Side-chain swaps in a minibinder against SPINDLY

The starting design is a helical minibinder of 94 residues, modelled against the UDP-N-acetylglucosamine--peptide N-acetylglucosaminyltransferase SPINDLY from Candidatus Altarchaeales, possibly a single domain of it. All structures and binding effects here come from computation, and none has been measured.

Target sequence: MEEANIDKIEDLLNTKKFFEAFEMIDNILKENGDEKDDIVEILEASGENFISEEDNESAEKVFKKEILIEPVNGYFNLGLVYIDMNRNDDAIGNFKKSTDYGNNSADIYKFIGMAYMNKEDYDNAIIHLNKSVSIEENFENNHYLGLSYLGKENYDGAIKFFNRACDIKENYETLHYLGLAHLGKENYDEAINFFTKSLNRNTDFADAYYYRGMAYYAIENEIEAIKDYKKACDLNNEYLDLPYECY

Starting binder: MSAYRQYRAWKFSEEGAGRIQRSRGLSPGFTAAFLRLYARLRAWFARNPEAGRREAHAFIERALDDAGVTDPRDREAMRKLLRQAWMHMLAAAR

Structure prediction before any mutation:
Amino acid sequence: MEEANIDKIEDLLNTKKFFEAFEMIDNILKENGDEKDDIVEILEASGENFISEEDNESAEKVFKKEILIEPVNGYFNLGLVYIDMNRNDDAIGNFKKSTDYGNNSADIYKFIGMAYMNKEDYDNAIIHLNKSVSIEENFENNHYLGLSYLGKENYDGAIKFFNRACDIKENYETLHYLGLAHLGKENYDEAINFFTKSLNRNTDFADAYYYRGMAYYAIENEIEAIKDYKKACDLNNEYLDLPYECY
Amino acid sequence: MSAYRQYRAWKFSEEGAGRIQRSRGLSPGFTAAFLRLYARLRAWFARNPEAGRREAHAFIERALDDAGVTDPRDREAMRKLLRQAWMHMLAAAR
């Protein structure tokens, strides 16, 4: 297969001449399937370039073409684009099709779970995240299970799975969510403890200051509450617009 | 960062490459070899940020040869992963 054809297709994709690029691809693959891997590679390179330029619509077009050539990859990659576009039903549909074509990794079930979480469908998120764990338990799928239980306001479940995630890898965001789960149980001393552990790992985590401030306020420690609210505001301008004790 | 780019970055980590090694039944030394070659690729990219696809592919083939990556399954998987890593770095540099 001629290297010149691959270069031409790449140029057409880079200039968004998709009709011409896709016609060239179809003609080449009809004559010779040996170029399949090279064509998939330039489609994925083009898709990633469009994503880095925040041009998700162009990325969508190239991954739809990839589906016709390498459906396992194409459906998975398109699912990721739909996550970024907040098109969660489309993401779930594409991920499930990728599983139909043989993608049974822990990662794809994690992404299905994440898409359900974005829809606030925590029951379905938990189902698919448990599938992900059954394939390979790791930090990420435990963390997202914790988030799903937190979203249901099942704070005991959230604490259980966030603790499993921390046992694998200590992470300031997971410690923060442990603080949030305890805050939801009105266990203010425990919440303060976990927010403090989170801040020991990341001293610039504005959210942890804000919610530790809320816990301090709830136990009537106004001095520490004000200090934390002020620190949160100093780190993140978004907190300047919230109801306040910190100004 | 997008979900796509986060997933790609993870694939090039010890955790991601290790999962690929296990799931595909690649040689026990695959992950360590990939990480060494990825470090070489990052260094080469830093010196050659304007290099095109042909130059990057040629470098990757030379690096695979120099490292003695001869098992066809290991070599094919490593080639794909290294090419993806180059495209990921290139997209980040734009």
């Amino acid at each position: 297969m001629e290297e010149a054809n691959i270069d031409k297709i790449e140029d057409l994709l880079n200039t968004k001449k998709f009709f011409e690029a896709f016609e060239m691809i179809d003609n080449i693959l009809k004559e010779n399937g040996d170029e399949k891997d090279d064509i998939v590679e330039i489609l994925e390179a083009s898709g990633e370039n469009f994503i880095s330029e925040e041009d998700n619509e162009s990325a969508e077009k190239v991954f739809k073409k990839e589906i016709l050539i390498e459906p396992v990859n194409g459906y998975f990659n398109l699912g990721l684009v739909y996550i970024d576009m907040n098109r969660n039903d489309d993401a779930i549909g594409n991920f499930k099709k990728s599983t139909d074509y043989g993608n049974n990794s822990a990662d794809i079930y994690k992404f299905i779970g994440m898409a359900y979480m974005n829809k606030e469908d925590y029951d379905n998120a938990i189902i698919h995240l448990n599938k992900s764990v059954s394939i390979e338990e790791n930090f990420e799928n435990n963390h997202y299970l914790g988030l799903s239980y937190l979203g249901k306001e099942n704070y005991d479940g959230a604490i259980k799975f966030f603790n499993r995630a921390c046992d694998i890898k200590e992470n300031y965001e997971t410690l923060h969510y442990l603080g949030l789960a305890h805050l939801g149980k009105e266990n203010y001393d425990e919440a303060i403890n976990f927010f403090t552990k989170s801040l020991n790992r990341n001293t610039d985590f504005a959210d942890a200051y804000y919610y530790r401030g809320m816990a301090y306020y709830a136990i009537e420690n106004e001095i520490e509450a004000i200090k934390d609210y002020k620190k949160a505001c100093d780190l993140n301008n978004e907190y300047l617009d919230l109801p306040y004790e910190c100004y | 960062m997008s979900a796509y780019r986060q997933y790609r970055a993870w694939k090039f980590s010890e955790e991601g490459a290790g999962r690929i090694q296990r799931s595909r039944g690649l040689s026990p030394g695959f992950t360590a070899a990939f990480l060494r070659l990825y470090a070489r690729l990052r260094a080469w990219f830093a010196r050659n940020p304007e290099a095109g696809r042909r130059e990057a592919h040629a470098f990757i083939e030379r690096a695979l040869d120099d490292a003695g990556v001869t098992d066809p399954r290991d070599r094919e998987a490593m080639r794909k992963l290294l090419r993806q890593a180059w495209m990921h770095m290139l997209a980040a540099a734009r």

The binder's first helix lays Y4 and Y7 on a largely hydrophobic target surface that includes I51, F63, F76, L80 and F111. Its second helix reaches target D107 and E136 with arginines, while its fourth and fifth face an acidic region around target E3, D7, E10, E41 and E48. Each trial swaps binder residues in the parent, the best design so far.

Trial 1 makes Y4->F, where the tyrosine rests against target E48, I51, F63, N77 and L80. Predicted affinity is about the same, and the parent stays. Phenylalanine keeps those neighbours, suggesting that the hydroxyl adds little.

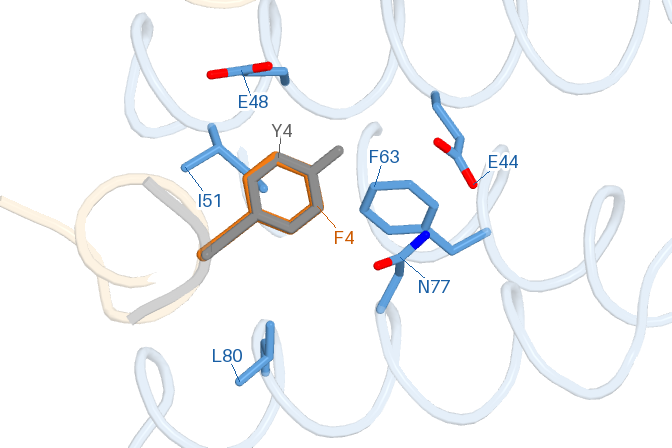
Y4->F near target E48, I51, F63, N77 and L80, with the old side chain gray, the new one orange and target residues blue. The close-ups each come from a single predicted structure, whose polar contacts are dashed; only those that persist from model to model count as bonds in the text.

Trial 2, R8->M, replaces an arginine that forms salt bridges with target E44 and E48. The swap is expected to help, and this design becomes the parent. Methionine only grazes E48, so the contacts do not explain the gain.

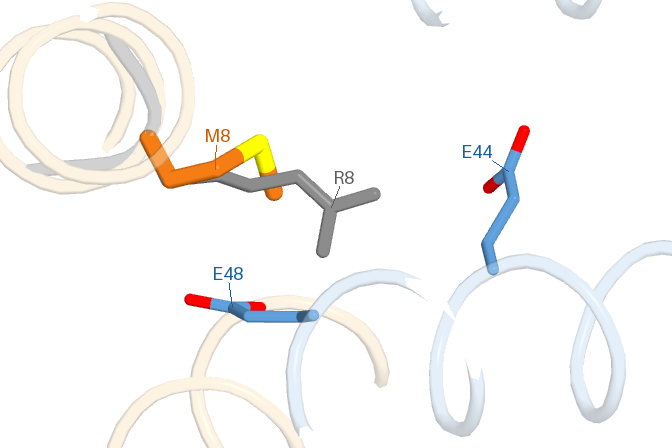
R8->M beside target E44 and E48.

In trial 3, A3->S alters an alanine that touches target I83 and hydrogen-bonds through its backbone to D84. The ranking hardly moves, and the swap is dropped. Serine adds a side-chain hydrogen bond to D84 but leaves I83, perhaps an even trade.

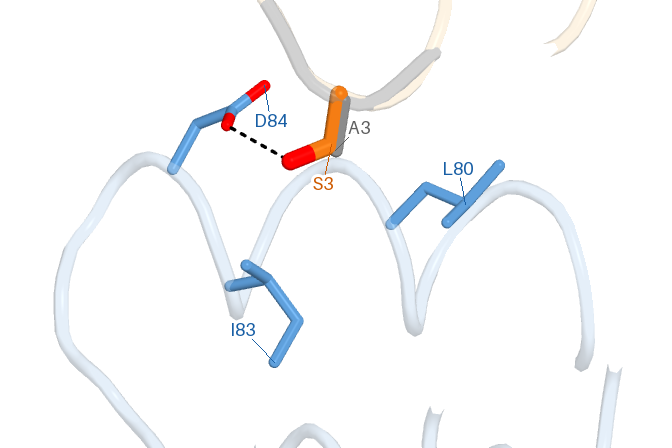
A3->S with target L80, I83 and D84.

Trial 4 combines S2->N, H57->A and H88->S. S2 brushes target I51 and D84, while H57 and H88 hydrogen-bond to target E41 and E48 respectively. The variant ranks far worse and cannot be placed reliably on the target. Removing the histidines' hydrogen bonds is a plausible cause, though no swap is isolated.

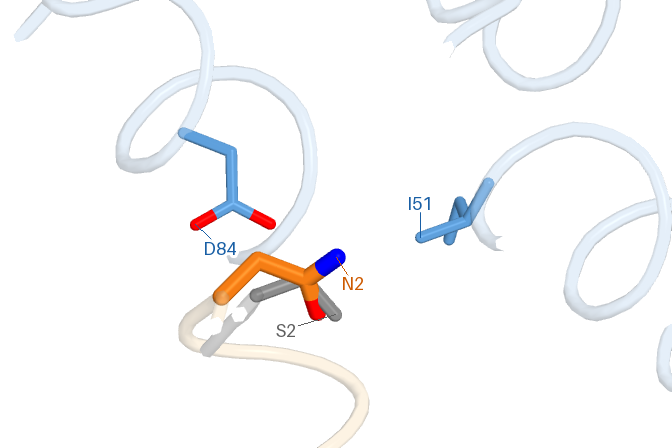
S2->N near target I51 and D84.

Y7->E, R22->W and R53->K make up trial 5. Y7 lies against target F76, L80, D107 and F111, and R22 and R53 pair with target E136 and E10 respectively. The predicted loss is large, and the binding position becomes uncertain. A carboxylate among hydrophobic residues and beside D107 looks unfavorable, but the other swaps may contribute.

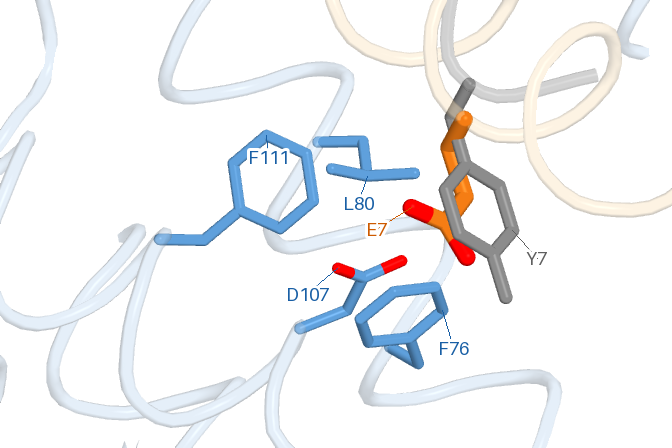
Y7->E among target F76, L80, D107 and F111.

Trial 6 tests Y4->E alone, at the ring seated among target E48, I51, F63, N77 and L80. Predicted affinity is far lower, with no dependable model of the complex. Glutamate probably fails to supply the nonpolar contact that both tyrosine and phenylalanine offer, and it brings negative charge near E48.

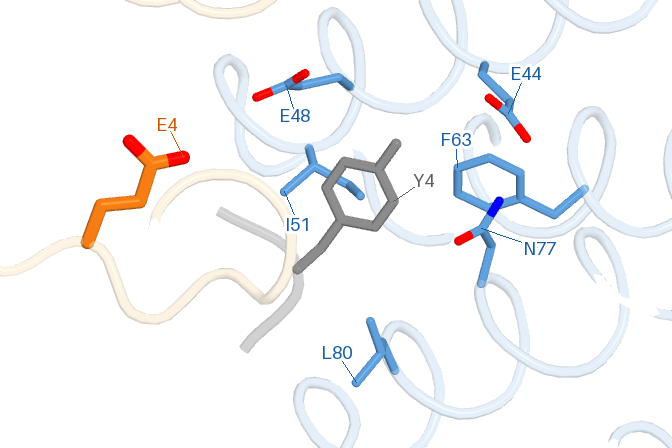
Y4->E laid onto the parent's pose, with target E44, E48, I51, F63, N77 and L80.

Trial 7 brings R5->L, Y7->M and R94->Y. R5 leans on target I51 and S52, Y7 covers the patch around F76 and F111, and R94 just reaches target N49. Together the swaps are expected to hurt badly, and no trustworthy pose emerges. Methionine may be a poor substitute for a flat ring, though the cause cannot be singled out.

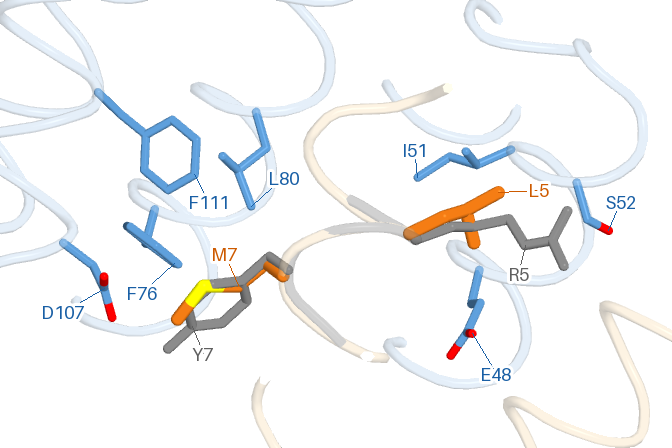
Y7->M and R5->L with target E48, I51, S52, F76, L80, D107 and F111.

Trial 8 is M87->Y, at a methionine lying over target E41 and A45. It ranks better and is carried forward. Tyrosine keeps both contacts, and binder R83 gains a salt bridge to E41. The broader, stiffer side chain may fit this surface more snugly.

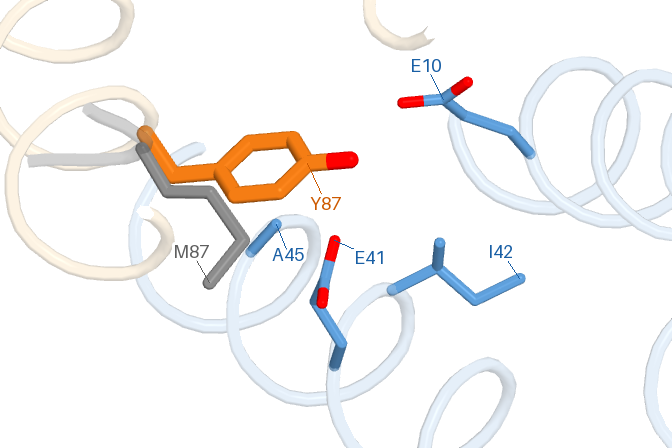
M87->Y near target E10, E41, I42 and A45.

Trial 9 applies M8->K, E15->H and R54->N. M8 grazes target E48, E15 sits near the like-charged target E140 while pairing with K169, and R54 pairs with target D7. The result is a large predicted loss. K8 forms a salt bridge to E44, but H15 has no steady partner, N54 merely touches target E3, and binder R53 loses its bridge to E10. The lost charge pairs may outweigh the new ones.

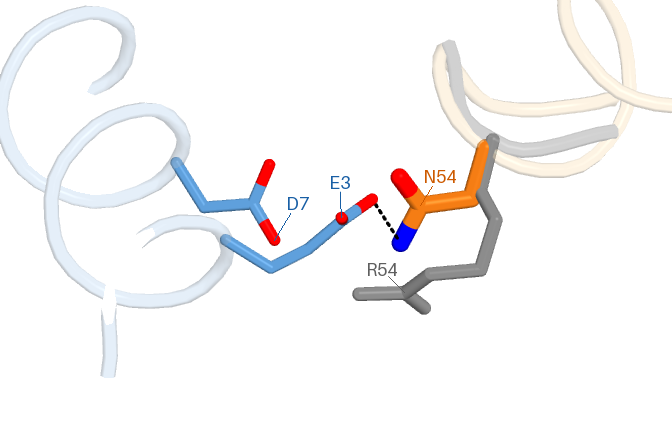
R54->N beside target E3 and D7.

In trial 10 the swaps are Y4->L, W10->R and R54->N. Y4 occupies the site around target I51 and F63, W10 touches target D107 and hydrogen-bonds to E140, and R54 pairs with target D7. This ranks far worse, and the pose is unresolved. Losing aromatic surface and a salt bridge could each be costly.

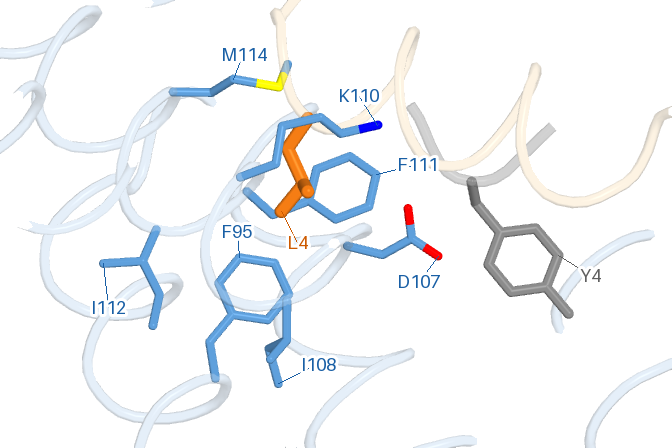
Y4->L laid onto the parent's pose, with target F95, D107, K110, F111 and M114 among the residues drawn.

Trial 11 joins S2->N, Y7->F and R19->F. S2 skims target I51 and D84, Y7 meets F76, L80, D107 and F111, and R19 forms salt bridges with target D107, E136 and E140. Predicted affinity is much lower. N2 makes fuller contact and F7 keeps the tyrosine's neighbours, while F19 rests on target S105, I135 and E136 without any charge pairing. That makes R19->F the likeliest cause, although it is not tested alone.

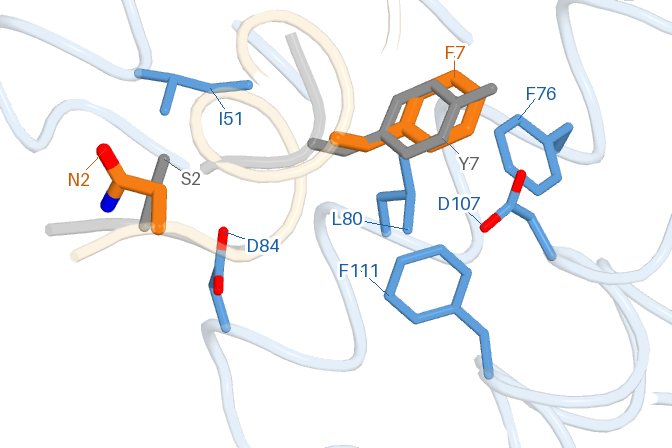
Y7->F and S2->N with target I51, F76, L80, D84, D107 and F111.

Trial 12 makes A3->Y, Y7->H and R53->K. A3 contacts target I83 and D84, Y7 sits on the F76 and F111 patch, and R53 pairs with target E3, D7 and E10 and touches I6. The variant ranks worse. Y3 extends to target M114, but H7 loses F111, K53 loses E3 and I6, and binder H57 no longer bonds to E41. The shorter replacements may give up more than Y3 adds.

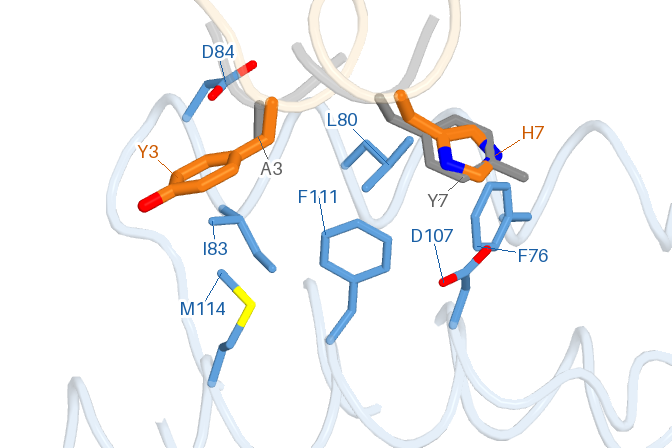
Y7->H and A3->Y with target F76, L80, I83, D84, D107, F111 and M114.

Y4->S, M8->F and R83->N form trial 13. Y4 fills its site by target I51, F63 and L80, M8 brushes E48, and R83 pairs with target E41. The combination is expected to hurt. S4 hydrogen-bonds to D84 but leaves F63 and N77, and N83 offers E41 a hydrogen bond in place of the salt bridge. F8 settles against E48, I51 and L80, perhaps partly replacing the missing ring.

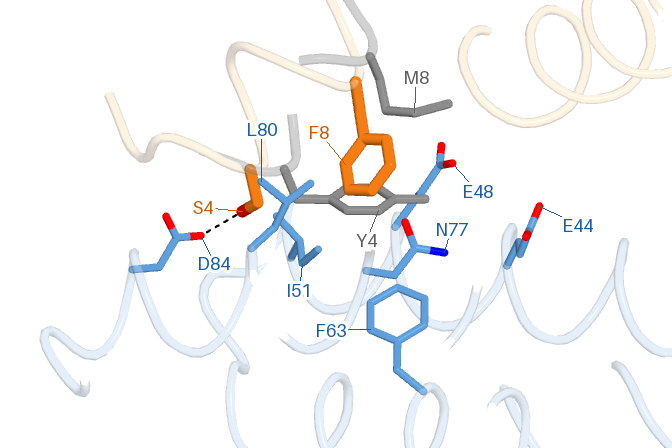
Y4->S and M8->F with target E44, E48, I51, F63, N77, L80 and D84.

Trial 14, A33->Q, changes a third-helix residue with no lasting target contact. Predicted affinity is essentially unchanged, and the parent stands. Glutamine also stays clear of the target, which probably accounts for this.

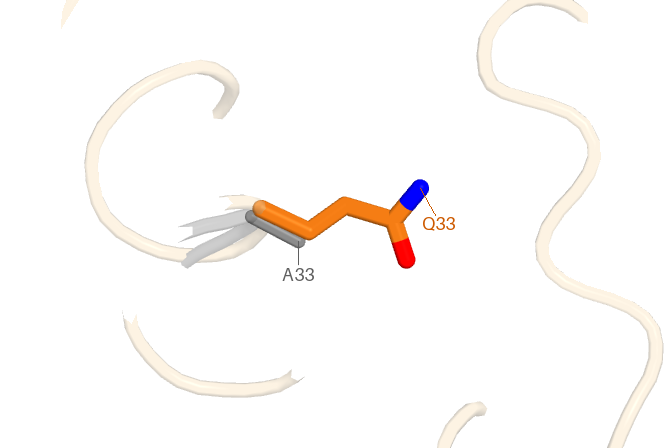
A33->Q, with no target residue close enough to draw.

Trial 15 makes Y87->K at the tyrosine covering target E41 and A45. The predicted loss is large. Lysine keeps A45 and pairs with target E10 but leaves E41, while binder R54 and H57 lose their bonds to D7 and E41. Covering E41, as methionine and tyrosine do, seems to matter more here than adding charge.

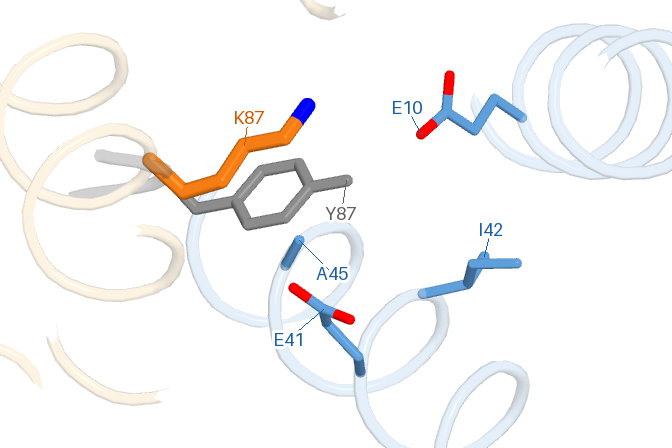
Y87->K near target E10, E41, I42 and A45.

Trial 16 combines A3->L, R5->W and M8->R. A3 meets target I83 and D84, R5 pairs with E48 and touches I51 and S52, and M8 skims E48. The outcome is a predicted gain, and all three swaps enter the parent. L3 keeps the backbone bond to D84 and spreads across target L80, I83, F111 and M114. W5 lies on E48 and S52, R8 pairs with E44, and binder Y7 gains a hydrogen bond to D107. Added hydrophobic burial is a plausible reason, but no swap can claim the credit. The return of R8 may not itself help, since methionine ranked better in trial 2.

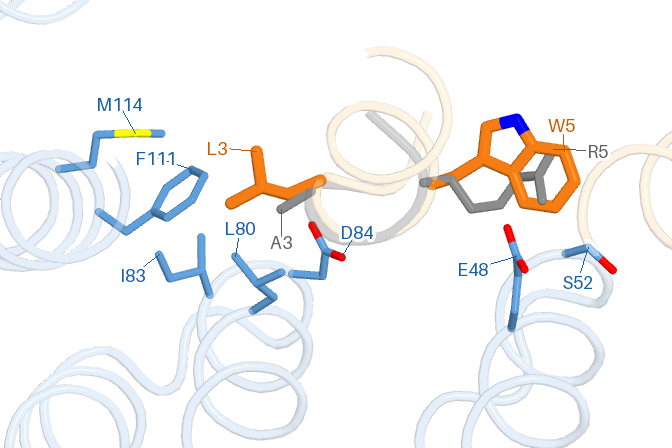
A3->L and R5->W with target E48, S52, L80, I83, D84, F111 and M114.

Trial 17 makes L3->R, Y7->F and R83->Y. L3 nestles among target L80, I83, F111 and M114, Y7 touches F76 and F111 and hydrogen-bonds to D107, and R83 pairs with target D38 and E41. It ranks far worse, with no reliable placement. Charge in a hydrophobic site, the missing hydroxyl and the lost salt bridges could all contribute.

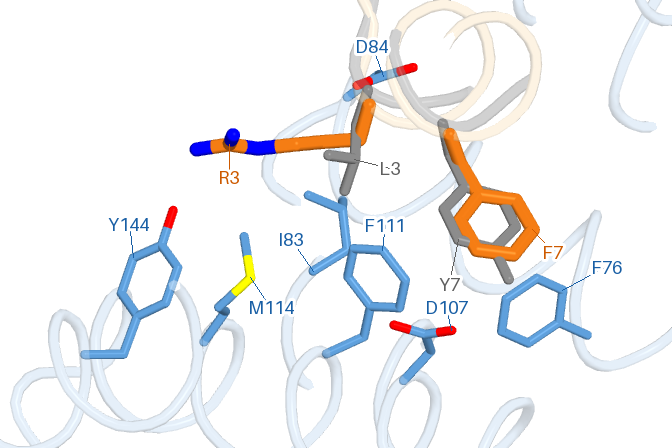
L3->R and Y7->F with target F76, I83, D84, D107, F111, M114 and Y144.

The best design is the one from trial 16, which differs from the start by A3->L, R5->W and M87->Y. It ranks far better than the start, and its interface is predicted with confidence.

Final binder: MSLYWQYRAWKFSEEGAGRIQRSRGLSPGFTAAFLRLYARLRAWFARNPEAGRREAHAFIERALDDAGVTDPRDREAMRKLLRQAWYHMLAAAR

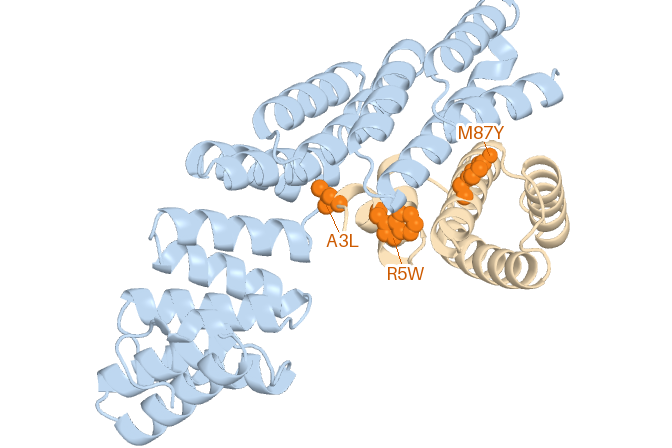
The whole final complex, with the target pale blue, the binder pale orange and side chains that differ from the start as orange spheres.

Against this target, the predictions favor a hydrophobic first helix supported by basic residues. Binder position 4 suits tyrosine or phenylalanine by target I51, F63 and L80. Position 87 favors tyrosine over methionine against target E41 and A45. Evidence from combined swaps also supports L3 toward target I83 and M114, W5 on E48 and S52, and Y7 by F76, D107 and F111. Position 8 does not appear to need a salt bridge.

Around that core, the predictions favor keeping binder R19, R53, R54 and R83 opposite the target's carboxylates, and H57 and H88 on target E41 and E48, though none was tested alone. The clearest swaps to avoid are glutamate at binder position 4 and lysine at 87, and charges at 3 and 7 are also suspect. Even on this acidic target, a new salt bridge is not expected to repay the loss of a well-seated ring.